Scientist: The target is the restriction alleviation protein, Lar family, from Pseudomonadota.
Target sequence: MAKYQCPVCGFPELREAPYSDGHGSFEICQCCGFQFGVSDNDCNVTFDEWKRVWVARGMPWESSDYLKPAGWNPKEQLKIAGLWDFET
Starting nanobody sequence: QVQLQESGGGLVQAGGSLRLSCAVSGIPLSSYHYYWYRQAPGKQRELVAIIYRDGVTLYADSAKGRFTISRDNTKNTVYLQMDNLKPEDTAVYYCNAQTNSSSYWGQGTQVTVSS

The two are predicted to dock like this:
């Protein structure tokens, strides 16, 4: 029942640690769609690059399998995670 | 019954082009991300390209500038256009569909690029 924070968008309920023993989990973040070990390792997309694209697109909820949490605020999620750096 | 069926492989000269198709049934095309992977003899399976359900595409370095992933929702089909093919592109190519909870694979189609 461990829960992990997404290093891209701050979503707090990843089911697996993004990396273990140098290997990505292959989990697709429900919130932002980053896939650990694939987007970065196979496609050379950094966390910050994906975050900036996701924010520019209006921070859409990614998953077709899971509903976004009630009251979900993606900007606040980023701020709580220390990942919001778009002001000034 | 989810089925992903690849087609369009074959023998082609270096510098040539092929278009692979992945016919999808049993799932809504628009709800999944689609991947092309390939596996050459004696090598591990490697990613080639991704198309996200919202249309965003990503490519492995080996494919950038030469390969294009796309889809046609009216035909329930995902495509891989391969241009300027090289002998090192010789492999079995696999279509894969994923969500957060599901993953489905096709049976693969052989691509052979002769020099």
């Amino acid at each position: 029942m461990a829960k992990y924070q997404c290093p891209v968008c701050g979503f707090p309920e990843l089911r697996e640690a993004p990396y273990s023993d140098g290997h990505g989990s292959f989990e697709i973040c429900q919130c932002c769609g980053f896939q650990f070990g694939v987007s970065d390792n196979d496609c050379n997309v950094t966390f910050d690059e994906w975050k900036r694209v996701w924010v520019a697109r209006g921070m859409p909820w990614e998953s077709s399998d899971y509903l976004k949490p009630a009251g979900w605020n993606p900007k606040e999620q980023l701020k709580i995670a220390g990942l919001w750096d778009f002001e000034t | 019954q989810v089925q992903l069926q690849e087609s369009g492989g074959g023998l082609v000269q270096a510098g040539g082009s092929l278009r692979l198709s992945c016919a999808v049934s049993g799932i809504p095309l628009s709800s999944y991300h689609y991947y092309w992977y390939r596996q050459a003899p004696g090598k591990q399976r490697e990613l080639v390209a991704i198309i996200y359900r919202d249309g965003v595409t990503l490519y492995a370095d080996s494919a950038k500038g030469r390969f294009t992933i796309s889809r046609d929702n009216t035909k329930n089909t995902v495509y891989l256009q391969m241009d300027n093919l090289k002998p090192e592109d010789t492999a079995v190519y696999y279509c894969n569909a994923q969500t957060n909870s599901s993953s489905y694979w096709g049976q693969g189609t052989q691509v052979t690029v002769s020099s």
The structures are computed, and every effect on binding comes from a computed judgment of the interface, not from a laboratory measurement. Numbering is sequential along each chain. The first edit is glycine in place of Asn100, in the nanobody's CDR3. How does that mutant fare?

Colleague: It is predicted to bind much more weakly, so Asn100 stays. In the baseline, the Asn100 side chain hydrogen-bonds to the backbone of the target's Ile28 and to Ser63, and it packs against Gln30 and Tyr66. Its own backbone also hydrogen-bonds to Asp65. The mutant's pose is too uncertain to read new contacts from. A likely reason for the drop is that glycine has no side chain with which to make those polar contacts.

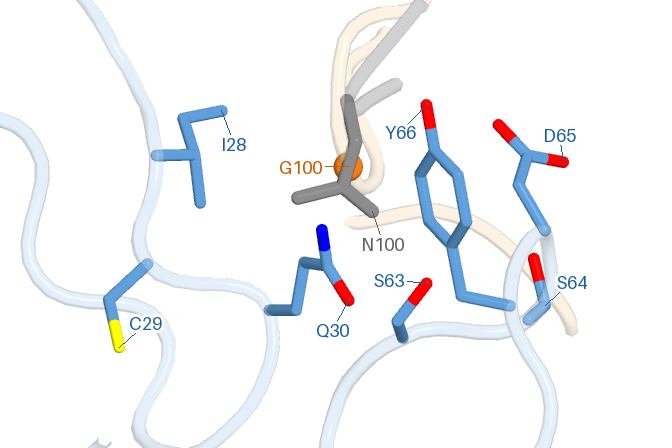
Glycine in place of Asn100, with the old side chain in gray, the new residue in orange and target residues including Ile28, Ser63, Asp65 and Tyr66 in blue. Only one of the repeated predictions is pictured each time, with dashes for its possible hydrogen bonds; the text counts only contacts that most of the models share.

Scientist: Next is phenylalanine in place of Tyr52, in CDR2. The ring stays and the hydroxyl goes. What is the outcome?

Colleague: Predicted affinity decreases sharply, and the baseline keeps Tyr52. There, the tyrosine side chain hydrogen-bonds to the backbone of the target's Gly33, on a strand, and to Ser39, on a helix, while packing on Trp50. Phenylalanine could still offer an aromatic ring to Trp50, but it cannot form the hydroxyl's hydrogen bonds. That may be what costs it in this version of the interface, though the mutant's placement is again too unsure to confirm it.

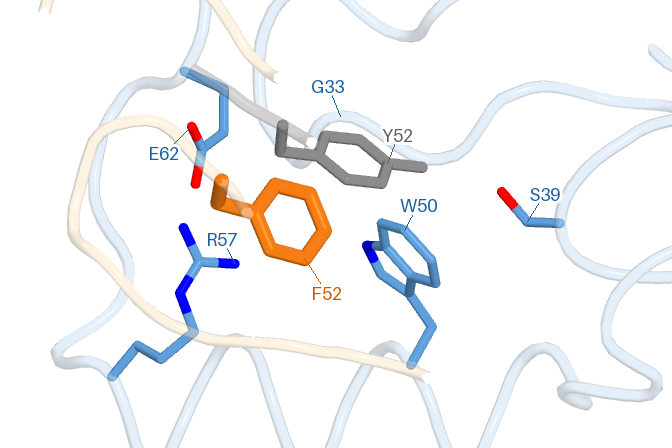
Phenylalanine in place of Tyr52, shown with target residues Gly33, Ser39, Trp50, Arg57 and Glu62.

Scientist: What about arginine in place of His33, in CDR1?

Colleague: This mutant is predicted to bind more tightly, and it becomes the baseline. His33 makes one hydrogen bond, to the target's Glu62. Arg33 forms a salt bridge with that same glutamate, hydrogen-bonds to the backbone of Gly33 and packs on Ile28. There is a price nearby: Tyr52 loses its hydrogen bond to Ser39, and the binder's Leu58 no longer packs on Ser39. The likely gain is a full positive charge facing the acidic Glu62, on a side chain long enough to touch other residues too.

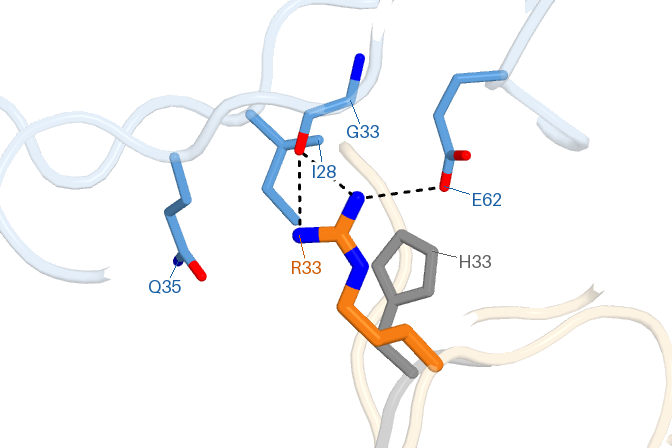
Arginine in place of His33, shown with target residues Ile28, Gly33, Gln35 and Glu62.

Scientist: With Arg33 in the baseline, the next edit returns to CDR3: arginine in place of Asn100. Does the larger, charged side chain help or hurt?

Colleague: It hurts: the mutant is predicted to bind more weakly, so Asn100 remains. Arg100 does find partners. It forms a salt bridge with the target's Glu27, packs on Gln30 and Tyr66, and keeps the backbone hydrogen bond to Asp65. But the asparagine's side-chain hydrogen bonds to the Ile28 backbone and Ser63 disappear, and the new positive charge lies close to the target's Arg15. The salt bridge apparently doesn't repay those lost bonds and the nearby like charge.

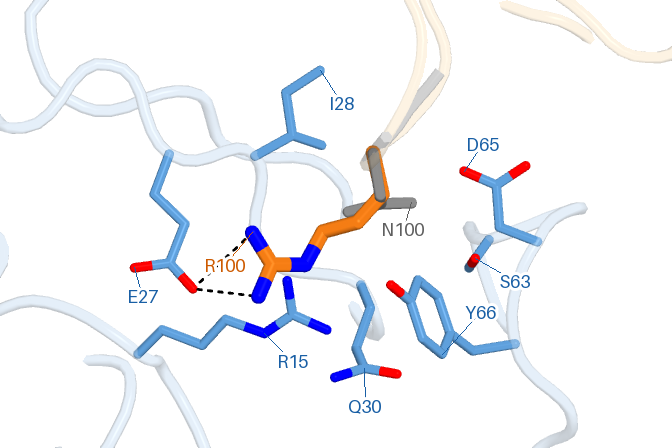
Arginine in place of Asn100, shown with target residues including Arg15, Glu27, Ile28, Ser63 and Tyr66.

Scientist: Now a double edit: aspartate in place of Arg33 and glutamate in place of Arg53, which is in CDR2. Both reverse the charge. What happens?

Colleague: Predicted affinity falls by a large margin, and both arginines stay. In the baseline, Arg33 has its salt bridge with the target's Glu62, and the Arg53 side chain hydrogen-bonds to that residue's backbone. No reliable arrangement emerges for the mutant. Putting two negative charges beside a glutamate should cause repulsion, which fits the result, but the two edits came together and their shares can't be separated.

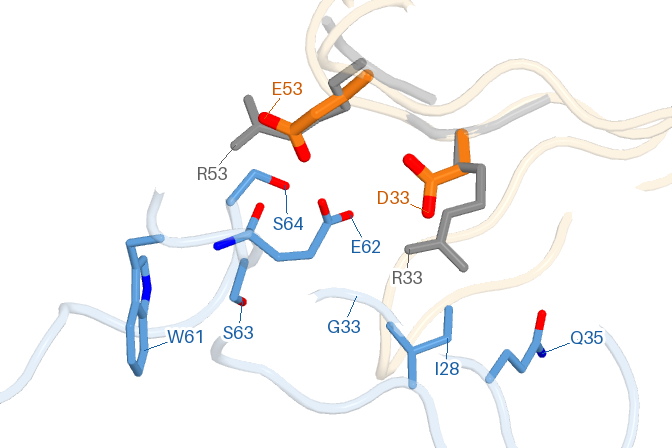
Aspartate in place of Arg33 and glutamate in place of Arg53, laid onto the earlier design's pose, with target residues including Ile28, Gly33, Glu62 and Ser63.

Scientist: The next edit is aspartate in place of Ser31, in CDR1. Does adding a charge there matter?

Colleague: Hardly: predicted affinity is about the same, and Ser31 is kept. The serine's contact is a hydrogen bond from its own backbone to the target's Ser64. Asp31 keeps that bond and adds some packing on Ser64. Since the main contact doesn't depend on the side chain, the indifference makes sense.

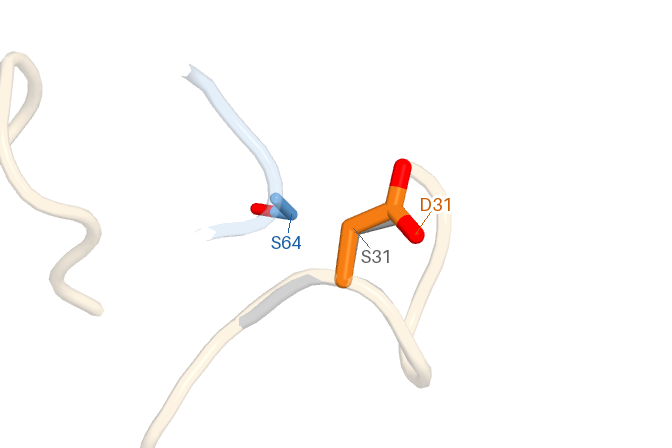
Aspartate in place of Ser31, shown with target residue Ser64.

Scientist: Then tyrosine in place of Ser31, together with tryptophan in place of Tyr59 in CDR2?

Colleague: The pair leaves predicted binding essentially unchanged, so neither edit is carried forward. Tyr31 preserves the backbone bond to Ser64, packs on that serine and gains a hydrogen bond to the target's Asp65. At position 59, both tyrosine and tryptophan only graze Asp42 and Cys43. The extra contacts of Tyr31 bring no visible benefit, and the contacts don't say why.

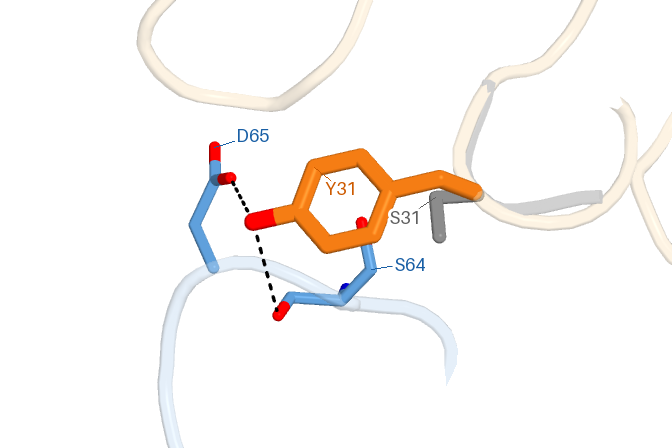
Tyrosine in place of Ser31, shown with target residues Ser64 and Asp65.

Scientist: Another pair: glycine in place of Ser31 and leucine in place of Ile50, the latter in CDR2. Where does that mutant land?

Colleague: Level with the baseline, which again stays as it is. Gly31 still makes the backbone hydrogen bond to Ser64. Leu50, like Ile50, lies at the margin of the target's Val38 and Cys43 without firm packing. One similar-sized greasy side chain replaces another there, so little change would be expected.

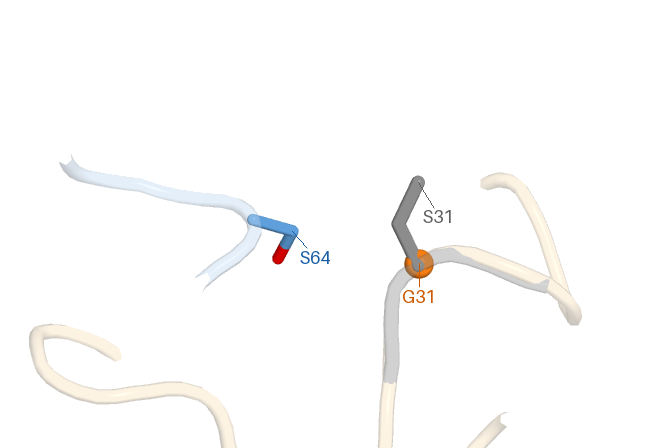
Glycine in place of Ser31, shown with target residue Ser64.

Scientist: The next mutant combines phenylalanine in place of Val56, in CDR2, with leucine in place of Ser101, in CDR3. How does it compare?

Colleague: It is predicted to bind more tightly, and both edits enter the baseline. Val56 packs on the target's Trp50 and Arg57, and Phe56 reaches Val53 as well. Ser101 hydrogen-bonds to Asp65 through both backbone and side chain. Leu101 keeps the backbone bond, gives up the side-chain one, and packs on Asp65 and Tyr66.

Some contacts are lost elsewhere: Tyr52 lets go of Gly33 entirely, and Thr99 no longer packs on Asp65. Greater nonpolar contact may outweigh those losses, but nothing here shows which edit matters more.

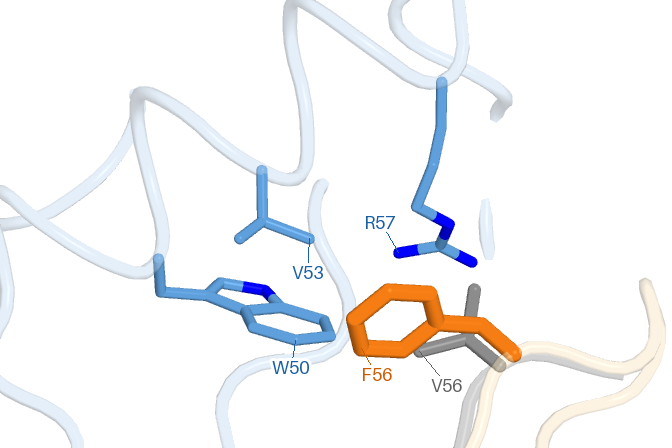
Phenylalanine in place of Val56, shown with target residues Trp50, Val53 and Arg57.

Scientist: From that baseline, try isoleucine in place of Leu101. Does the shape of the side chain count?

Colleague: Not noticeably. Predicted affinity holds steady, and Leu101 stays. Ile101 repeats the leucine's contacts: the backbone hydrogen bond to Asp65 and packing on Asp65 and Tyr66. Asn100 loses its packing on Asp65, without a clear effect. The two side chains are alike in size and greasiness, which probably explains the tie.

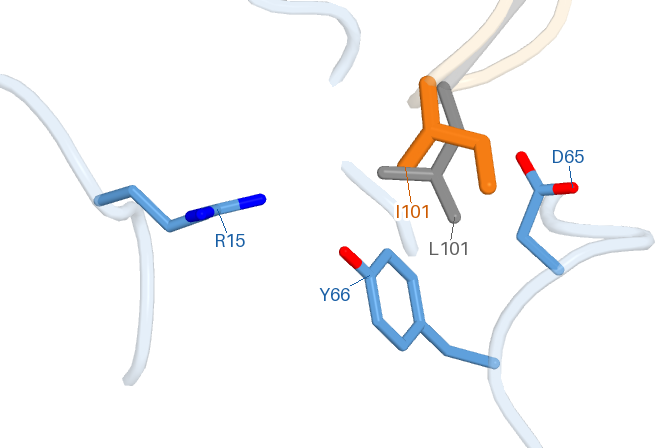
Isoleucine in place of Leu101, shown with target residues Arg15, Asp65 and Tyr66.

Scientist: Back in CDR2, asparagine in place of Asp54 is nearly the same size but has no charge. What does it do?

Colleague: It is predicted to bind far more weakly, so Asp54 is retained. The aspartate forms a salt bridge with the target's Arg57, on a helix. Asn54 remains near that arginine but makes no firm contact, and the neighboring Phe56 stops packing on it too. Losing the negative charge, with no new contact to make up for it, is the probable cause.

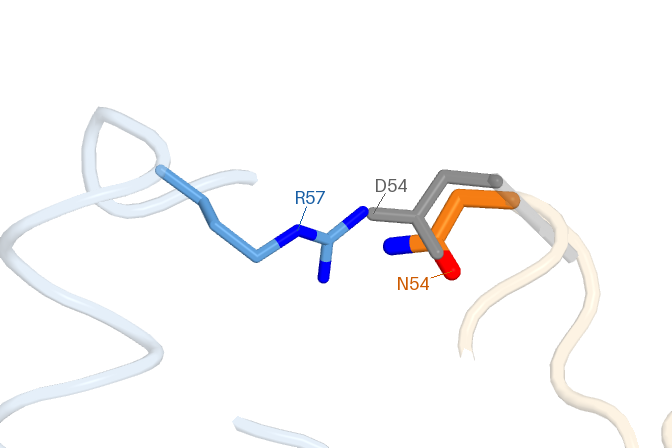
Asparagine in place of Asp54, shown with target residue Arg57.

Scientist: Now valine in place of Tyr52, which removes the ring altogether. What is the prediction?

Colleague: Predicted affinity increases, and Val52 joins the baseline. By this stage Tyr52 had already lost its hydrogen bonds to Gly33 and Ser39, leaving only its packing on Trp50. Val52 itself has little contact, just brushing the target's Arg57 and Glu62.

The gains are in its neighbors: Arg33 and Arg53 now pack on Glu62, and Tyr35 on Gln35, while Leu58 loses Val45. Perhaps the smaller side chain lets those neighbors settle better, but the contacts don't prove it.

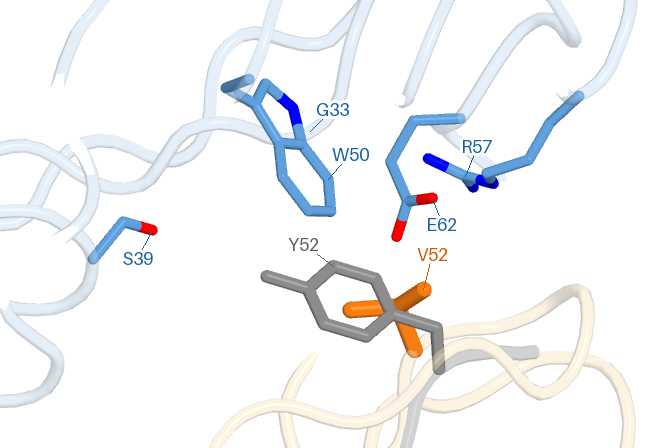
Valine in place of Tyr52, shown with target residues Gly33, Ser39, Trp50, Arg57 and Glu62.

Scientist: In this new baseline, what does threonine in place of Asp54 do?

Colleague: The mutant comes out about even, and Asp54 stays. The salt bridge with Arg57 is gone, but Thr54 packs on the target's Pro60 and hydrogen-bonds to Glu62 through both its backbone and its side chain. Arg53 also gains hydrogen bonds around Glu62 and Trp61 while losing one to the Ser63 backbone, and Gln98 loses its bond to Gln35. The new contacts seem to offset the lost charge pairing.

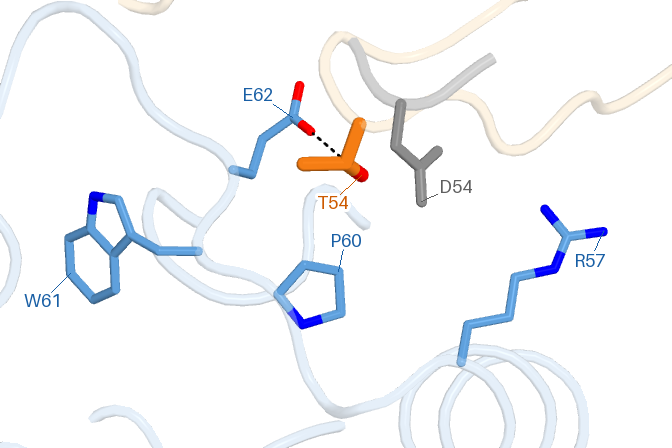
Threonine in place of Asp54, shown with target residues Arg57, Pro60, Trp61 and Glu62.

Scientist: Another double edit: serine in place of Arg33 and histidine in place of Arg53. How does that go?

Colleague: Badly: predicted affinity drops by a large margin, and both arginines are kept. Ser33 has no lasting contact with the target, so the salt bridge with Glu62, the hydrogen bond to the Gly33 backbone and the packing on Ile28 all vanish. His53 holds on better, with hydrogen bonds to Glu62's backbone and side chain, but loses the Ser63 backbone and the packing on Ser64.

Asp54 now also sits close to Glu62, with the same charge. The loss of Arg33's contacts is a plausible main cause, though the pair was never split.

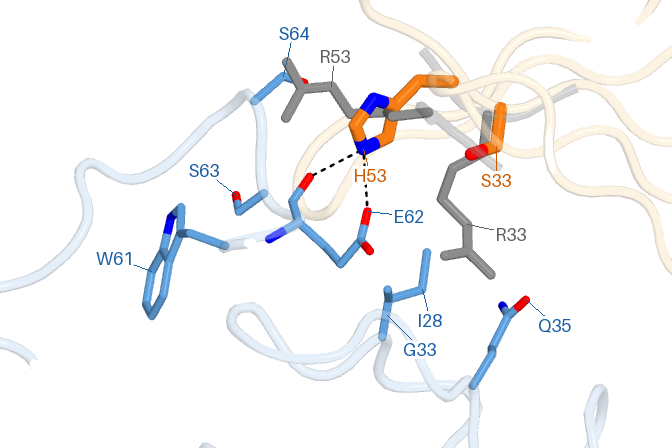
Histidine in place of Arg53 and serine in place of Arg33, shown with target residues including Ile28, Gly33, Glu62 and Ser63.

Scientist: And arginine in place of Thr99, in CDR3?

Colleague: It makes no clear difference to predicted binding, so Thr99 remains. The threonine hydrogen-bonds to the target's Asp65. Arg99 replaces that with a salt bridge and packing on the same residue. Meanwhile, Arg33 and Arg53 lose their packing on Glu62, and Arg53 loses its hydrogen bond to the Ser63 backbone. Those losses may cancel the benefit of the new charge pair.

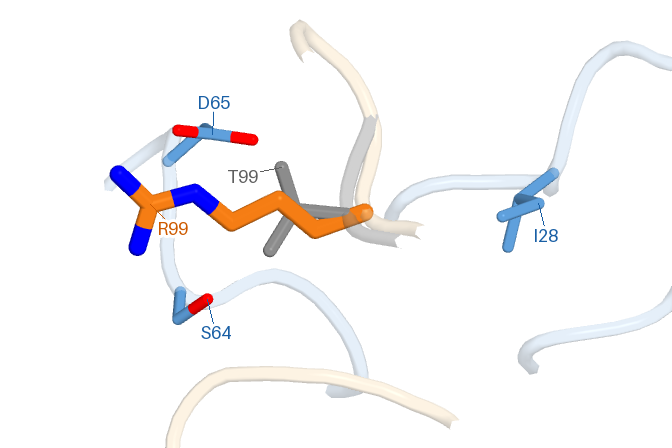
Arginine in place of Thr99, shown with target residues Ile28, Ser64 and Asp65.

Scientist: Leucine in place of Ile50 was paired with another edit before. What does it do alone?

Colleague: Alone, it is neutral as well, and Ile50 stays. Leu50 lies near Val38 but makes no firm contact, and it no longer comes near Cys43. Leu58 picks up packing on Val45. Position 50 is at the edge of the contact area, so a swap between similar nonpolar side chains has little to act on.

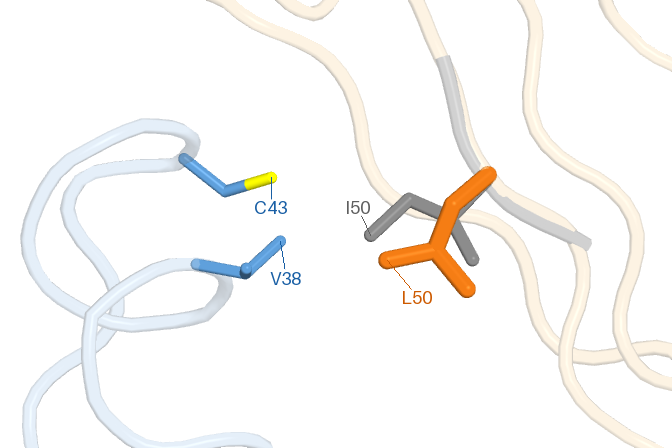
Leucine in place of Ile50, shown with target residues Val38 and Cys43.

Scientist: Which design is best overall, then?

Colleague: The baseline that carries arginine in place of His33, valine in place of Tyr52, phenylalanine in place of Val56 and leucine in place of Ser101. It is predicted to bind far more tightly than the starting nanobody.
Final nanobody sequence: QVQLQESGGGLVQAGGSLRLSCAVSGIPLSSYRYYWYRQAPGKQRELVAIIVRDGFTLYADSAKGRFTISRDNTKNTVYLQMDNLKPEDTAVYYCNAQTNLSSYWGQGTQVTVSS

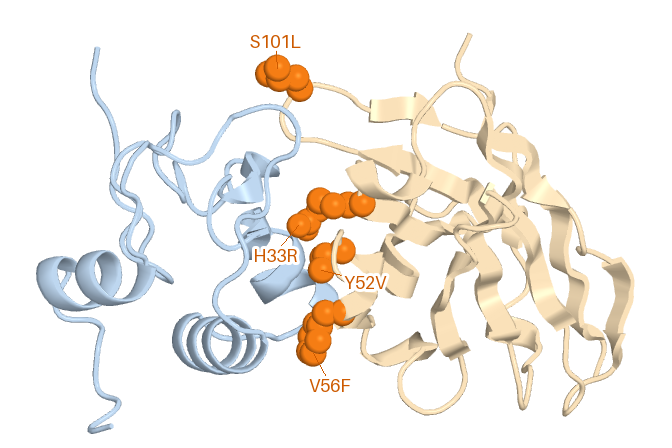
The whole final complex, with the target in pale blue, the nanobody in pale orange and the side chains that differ from the start as orange spheres.

Scientist: What does this target want from a binder?

Colleague: The predictions favor positive charge facing Glu62. Arginine at 33 is the clearest case, since it improved on histidine by itself. Arginine at 53 looks worth keeping, but it was only ever changed along with 33. Acidic side chains at those two positions are best avoided.

At 54, the predictions favor a negative charge to pair with Arg57. Asparagine failed there, whereas threonine held level in a later baseline by finding other partners. At 100, keep asparagine, whose side chain bonds to the Ile28 backbone and Ser63. Glycine gives that up, and arginine also brings a positive charge near Arg15.

Nonpolar bulk seems to suit 56, against Trp50 and Val53, and 101, against Tyr66, though those two edits came as a pair. At 101, leucine and isoleucine do equally well. Position 52 depends on its surroundings: phenylalanine failed in the starting design, yet valine helped once tyrosine's hydrogen bonds were gone.

Positions 31, 50 and 99 tolerated every change tried, and 59 tolerated its one change within a pair. They are poor places to look for large gains, and an added contact there is no promise of tighter predicted binding.